Scientist: The target is a LacI family DNA-binding transcriptional regulator from Gelidibacter, possibly just one domain of it.

Target sequence: MHPEAITLKKISRLSGYSVSTVSKALNDKKDISIETRATILNIAKAHNYVPNYYAIALRKQQTKTLALIIPQTSDEFYGQLLSEIQNMTFDLGYRLLVFQSFESIQKEKDCFKIINDGSVNGVLIITTLNNECLIKKLEVENMLPTVLWTLEGEIVDNNLILEETKIYFNQLLDKIF

Starting binder sequence: MIEALKFILEELKAEFRMLFDLAMEARRNGNTEEYEKFKAEADEVQDRYFEIKARLEEAEEEEEEEAQ

This is the structural model for those sequences.
């Protein structure tokens, strides 16, 4: 039983609609009447169960935008990573939004809140923090394709940087396509 | 119809990934003519991918509506 499923069951119980109908209304499915959807959304708002479902629905419209969360762009090593990721994003025909986390868990969380508005199709996060559980939780909660690249040491060989970057970028492509 | 569209999408994904890799290698090697060629082909495949994906989503919505 997932926490999200428990939440949907609560709204289902309060609204009188099936879990399937509640899920359709929250995910902006077109086969739900405007009146039914409004009823379900009002109940969800009353219980502070909103609005990441709207961002998830908008994201499916393909904005052709990726987000990169990276500790800082002024560092020479992270600058090299940014450069190659931008090249690959451009090769893909996509735009890249860049956010700096400064090795702060709170700033990483804040970045996820900013991009959880339907503006991006996926996110690559580069971190030195031990936050895998948090990032996996955020990916599931936001239903936003996310790849975590945890750096445990510096990569000093330019060829290794390019190969590692391609690996993680391809993982993101696998989740988006 | 739905299964055929899913099959076409998988074929387009594979073709796109191949062309994307070729464009990336051409860029890394400084082969501007090859880059522009492979990029243009990859862009066309990507456009067709999203056209087919939209048709799949529309077909799936119609099937759900008929099941109501």
């Amino acid at each position: 039983m997932h926490p999200e499923a428990i939440t949907l069951k609560k709204i289902s119980r309060l609204s009188g609609y099936s879990v399937s109908t509640v899920s359709k209304a929250l995910n902006d499915k077109k086969d739900i009447s405007i009146e039914t959807r409004a009823t379900i959304l009002n109940i969800a708002k009353a219980h502070n169960y909103v609005p990441n479902y709207y961002a998830i629905a908008l994201r499916k419209q393909q904005t052709k935008t990726l987000a990169l969360i990276i500790p800082q762009t002024s560092d020479e090593f992270y600058g090299q990573l940014l450069s190659e990721i931008q090249n690959m994003t451009f090769d893909l025909g996509y735009r890249l939004l860049v956010f700096q986390s400064f090795e702060s868990i709170q700033k990483e969380k804040d970045c996820f809140k900013i991009i959880n508005d339907g503006s991006v199709n996926g996110v690559l996060i580069i971190t030195t923090l031990n936050n895998e559980c948090l990032i996996k939780k955020l990916e599931v909660e936001n239903m936003l394709p996310t790849v975590l690249w945890t750096l445990e040491g510096e990569i000093v060989d330019n060829n290794l940087i390019l190969e590692e970057t391609k690996i993680y970028f391809n993982q993101l492509l696998d989740k988006i396509f | 119809m739905i299964e055929a569209l899913k099959f076409i999408l998988e074929e387009l994904k594979a073709e796109f990934r191949m062309l994307f890799d070729l464009a990336m290698e051409a860029r890394r090697n400084g082969n501007t003519e090859e880059y522009e060629k492979f990029k243009a082909e990859a862009d066309e495949v990507q456009d067709r991918y999203f056209e087919i994906k939209a048709r799949l989503e529309e077909a799936e919505e119609e099937e759900e509506e008929e099941a109501q």

The structures here are computed, and every verdict on binding is drawn from those models rather than measured.

What happens if the binder changes from F to V at position 50?

Colleague: That is a large predicted loss. F50, in the binder's second helix, rests against the target's F177, and with valine no reliable complex emerges. The shorter side chain probably cannot replace that aromatic contact. The starting binder remains the parent sequence.

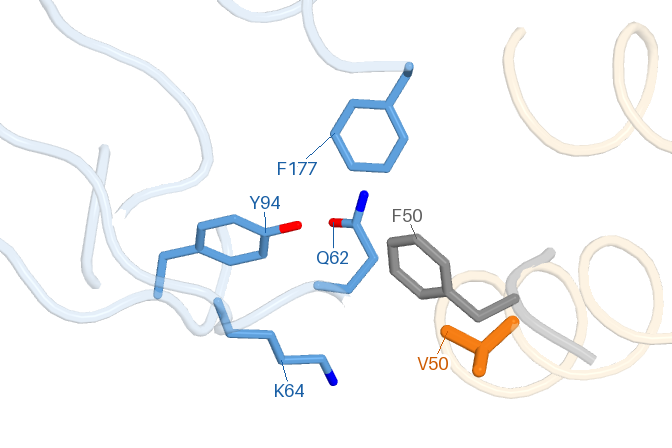
F to V at position 50 near target Q62, K64, Y94 and F177, with the old side chain gray, the new one orange and target residues blue. Only one of the repeated predictions is pictured each time, with dashes for its possible hydrogen bonds; the discussion ignores those that don't recur across predictions.

Scientist: What about R to F at position 17, K to R at 39 and D to F at 43?

Colleague: Together they are predicted to boost binding. In the first helix, F17 gives up arginine's hydrogen bond to target N170 and salt bridge to D174, but lies against both and L173. Binder K13 now pairs with D174. In the second helix, R39 adds hydrogen bonds to the backbone of target F90 and D91, while F43 covers L92 and G93, where aspartate had no lasting contact. Extra nonpolar coverage may help, though no single mutation can be credited. This becomes the parent sequence.

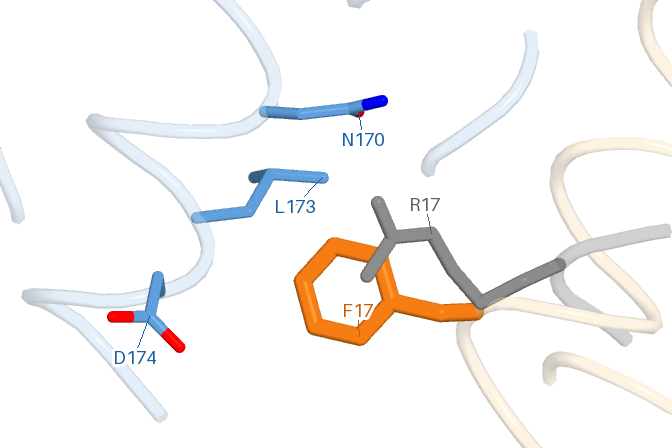
R to F at position 17, with target N170, L173 and D174.

Scientist: And F to H at position 16, F to R at 43 and F to A at 50?

Colleague: The combination is computed to be strongly unfavorable, with no dependable pose. F16 touches target L92, L173 and F177, F43 touches L92 and G93, and F50 touches F177. Polar or tiny replacements presumably suit that greasy surface poorly. The parent sequence stays.

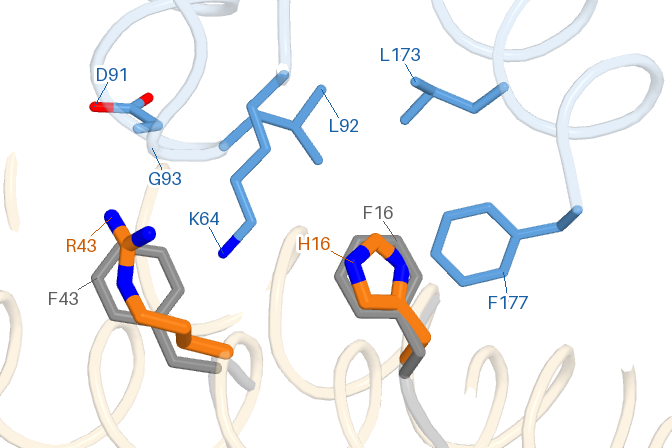
F to H at position 16 and F to R at 43, with target residues including L92, G93, L173 and F177.

Scientist: How do D to N at position 47, F to A at 50 and A to V at 54 fare?

Colleague: They are predicted to diminish binding sharply and are not kept. In the parent sequence, D47 only grazes target K64, F50 meets F177 and A54 meets L58. The new design cannot be placed reliably. Losing the ring at 50 is a plausible cause, given the valine result, but the other mutations may contribute.

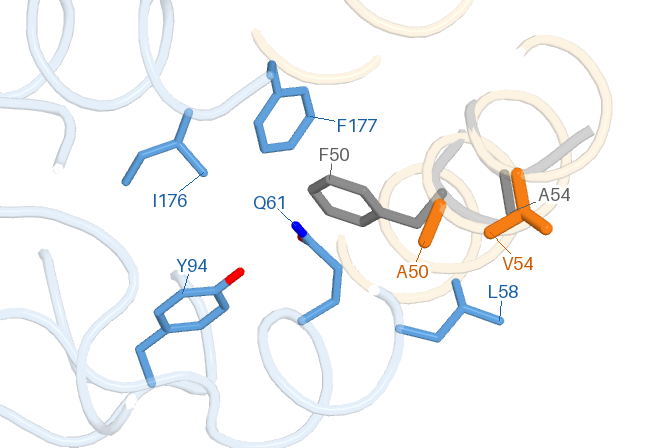
F to A at position 50 and A to V at 54, near target L58, I176 and F177.

Scientist: What does Q to R at position 46 do?

Colleague: It is predicted to be harmless, with no real gain. Like glutamine, arginine lies against target F177, and it hydrogen-bonds to the L92 backbone. However, its positive charge sits near target K64, and as the binder shifts, F16 loses target L92 and F43 loses G93. These effects may cancel. Q46 stays.

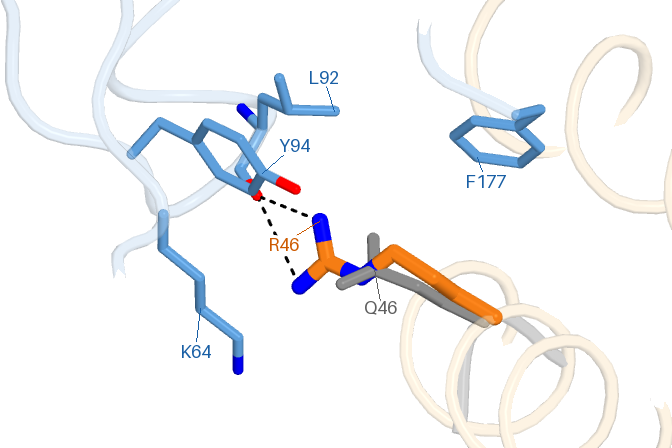
Q to R at position 46, with target K64, L92, Y94 and F177.

Scientist: Suppose we combine F to I at position 50 with E to Q at 61?

Colleague: A large predicted loss follows, so neither is kept. Isoleucine fails to hold the contact with target F177, and binder position 61 has no stable partner before or after. The binder moves, and its K13 loses a backbone hydrogen bond and close contact with target D174. This again suggests that a branched aliphatic side chain cannot replace F50.

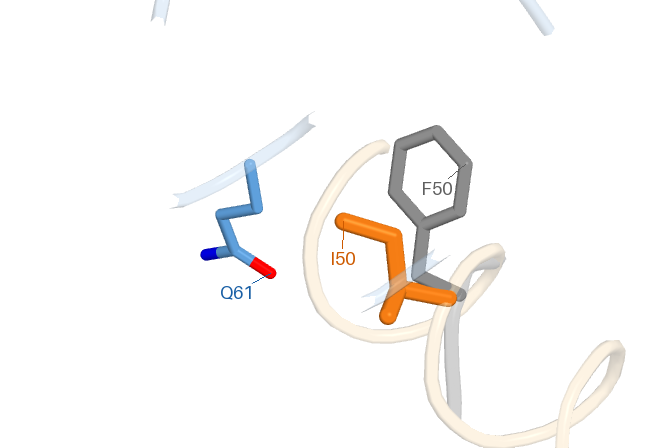
F to I at position 50, with target Q61.

Scientist: What about Q to W at position 46?

Colleague: That is predicted to be very harmful and is dropped. Glutamine fits beside target F177, but tryptophan leaves no trustworthy pose. Since arginine is tolerated, the site may accept slim, flexible side chains while lacking room for a rigid double ring.

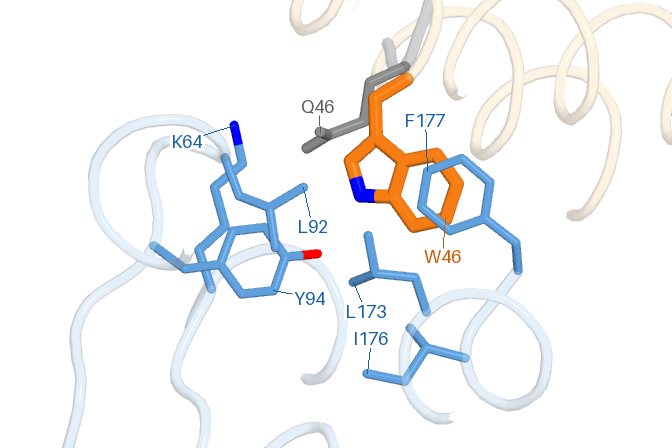
Q to W at position 46, amid target K64, L92, Y94 and F177.

Scientist: And F to R at position 16, M to D at 24 and K to L at 53?

Colleague: This design is computed to be highly unfavorable, and its placement is uncertain. In the parent sequence, F16 meets target L92, L173 and F177, M24 lies against M88 and K166, and K53 hydrogen-bonds to the I176 backbone. The mutations put charges into two packing positions and remove a hydrogen-bond donor, any of which could matter. None carries forward.

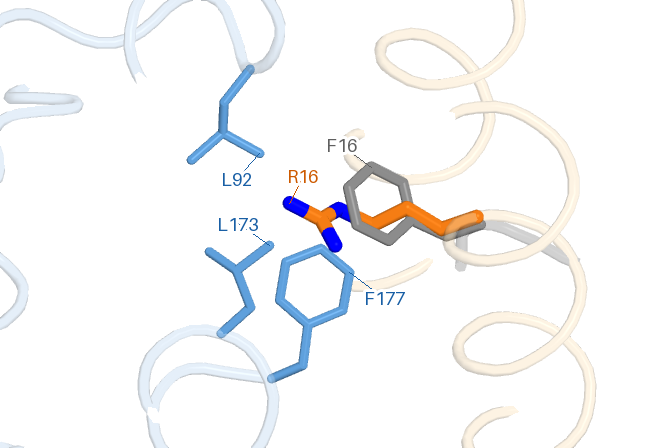
F to R at position 16, with target L92, L173 and F177.

Scientist: How does K to R at position 53 turn out?

Colleague: It is a predicted gain and joins the parent sequence. Both side chains reach from the second helix to hydrogen-bond with the backbone of target I176, so the contacts don't explain the difference. The pose shifts, and arginine's broader charged tip might offer better geometry.

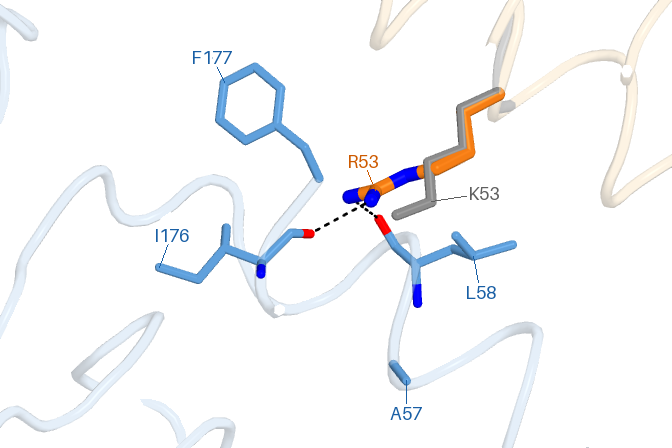
K to R at position 53, with target A57, L58, I176 and F177.

Scientist: What comes of Q to N at position 68?

Colleague: Predicted binding is essentially unchanged. Glutamine at the binder's tail has no consistent partner, while asparagine touches target K9. A contact from a loose end probably adds little, and Q68 is retained.

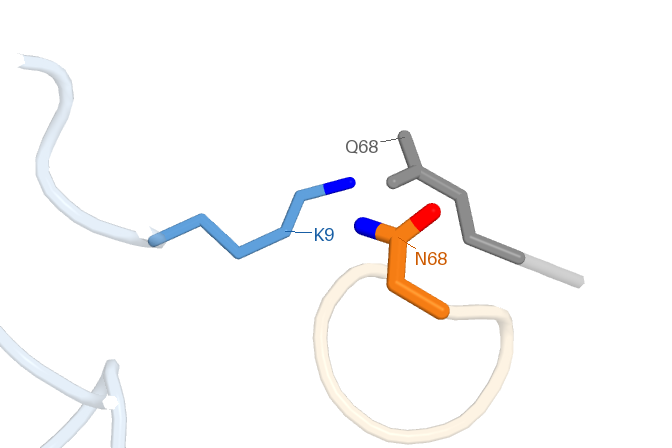
Q to N at position 68, with target K9.

Scientist: And R to K at position 28?

Colleague: The mutation is computed to be neutral. The first helix loses arginine's salt bridge to target E84, and lysine finds no regular partner. Meanwhile the binder repositions and its Q46 hydrogen-bonds to target Y94. Either that compensates or the bridge matters little. The parent sequence keeps R28.

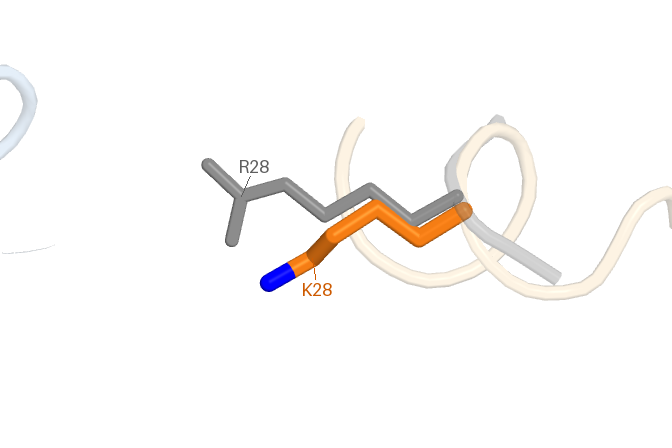
R to K at position 28, with no target residue close enough to be drawn.

Scientist: What about Y to F at position 35 with F to N at 43?

Colleague: The pair is predicted to diminish binding greatly, leaving no convincing complex. Y35 hydrogen-bonds to target D91, which phenylalanine cannot do without the hydroxyl. F43 covers target L92 and G93, a poor job for small, polar asparagine. Either change could be responsible, and both are discarded.

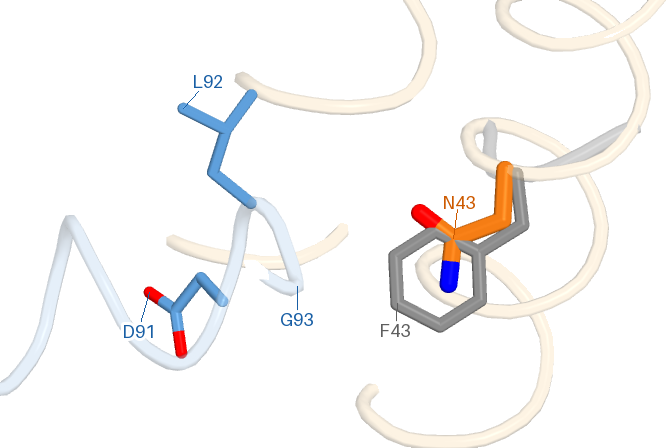
F to N at position 43, with target D91, L92 and G93.

Scientist: How about F to E at position 16 and R to Y at 28?

Colleague: That brings a large predicted loss and no reliable pose, so the parent sequence stands. F16 sits against target L92 and F177, where a carboxylate is likely costly, and tyrosine cannot reproduce R28's salt bridge to target E84. Because lysine also loses that bridge without predicted harm, position 16 is the likelier cause, though it is never changed alone.

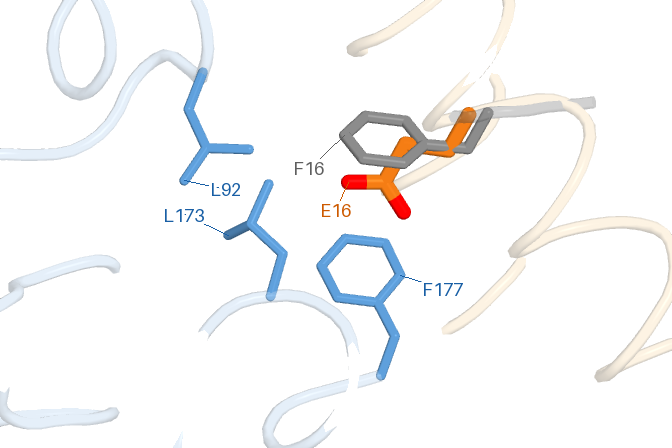
F to E at position 16, with target L92, L173 and F177.

Scientist: What happens with A to S at position 42 and Y to F at 49?

Colleague: They are predicted to be helpful, and both enter the parent sequence. Position 42 has no persistent target contact either way, and both rings at 49 lie against target F177. Dropping the hydroxyl may suit that nonpolar neighbor, but the pose also shifts, and the contacts don't reveal which mutation matters.

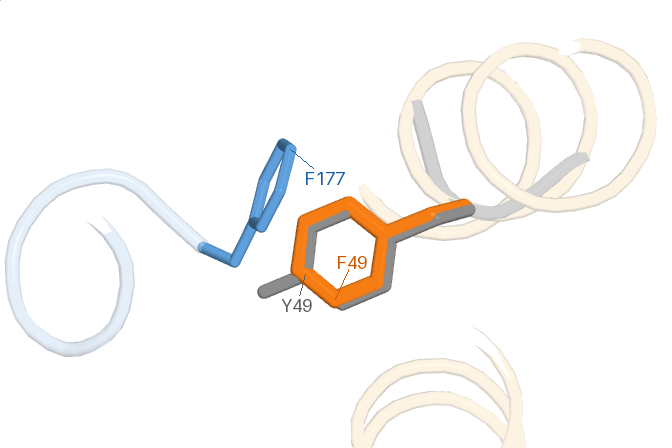
Y to F at position 49, with target F177.

Scientist: And E to Q at position 57?

Colleague: It makes no appreciable predicted difference. The binder moves, but neither side chain holds on to the target, so this charge seems unimportant. E57 stays.

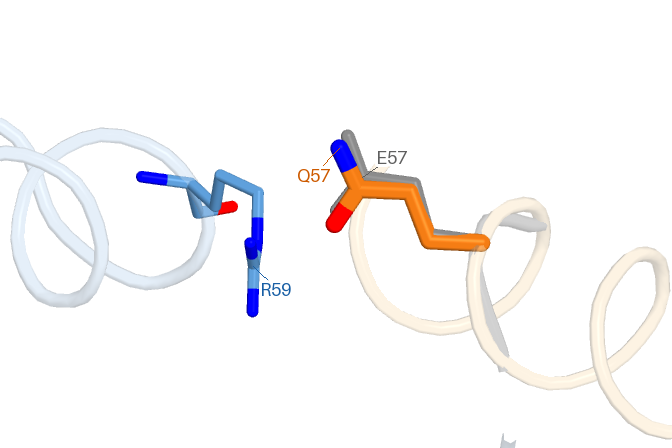
E to Q at position 57, with target R59.

Scientist: Which design is best overall, and what does this target want?

Colleague: The best carries F17, R39, S42, F43, F49 and R53, a large predicted gain over the start, with a confidently modelled interface.

Its sequence is: MIEALKFILEELKAEFFMLFDLAMEARRNGNTEEYEKFRAESFEVQDRFFEIRARLEEAEEEEEEEAQ

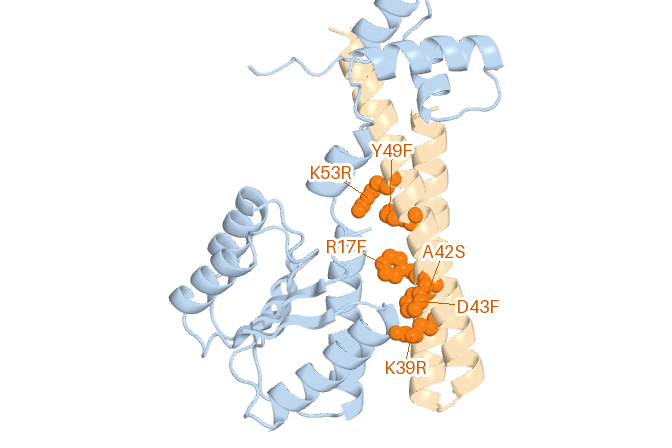
The final complex, with the target pale blue, the binder pale orange and side chains that differ from the start as orange spheres.

Colleague: The predictions favor phenylalanines covering the target's nonpolar patch around L92, L173 and F177, supplied by binder positions 16, 17, 20, 43, 49 and 50, with M24 against target M88. Support is most direct for F50; the others rest on combined mutations or modelled contacts.

Around that patch, the favored design places polar partners. Binder R27, Y35 and R39 engage target D91, K13 pairs with D174, D21 pairs with K166, and R53 reaches the I176 backbone. Position 46 accepts flexible glutamine or arginine, while 28, 57 and 68 tolerate conservative changes.

The predictions argue against smaller side chains at 50, tryptophan at 46 and, less conclusively, polar or charged replacements for F16 and F43.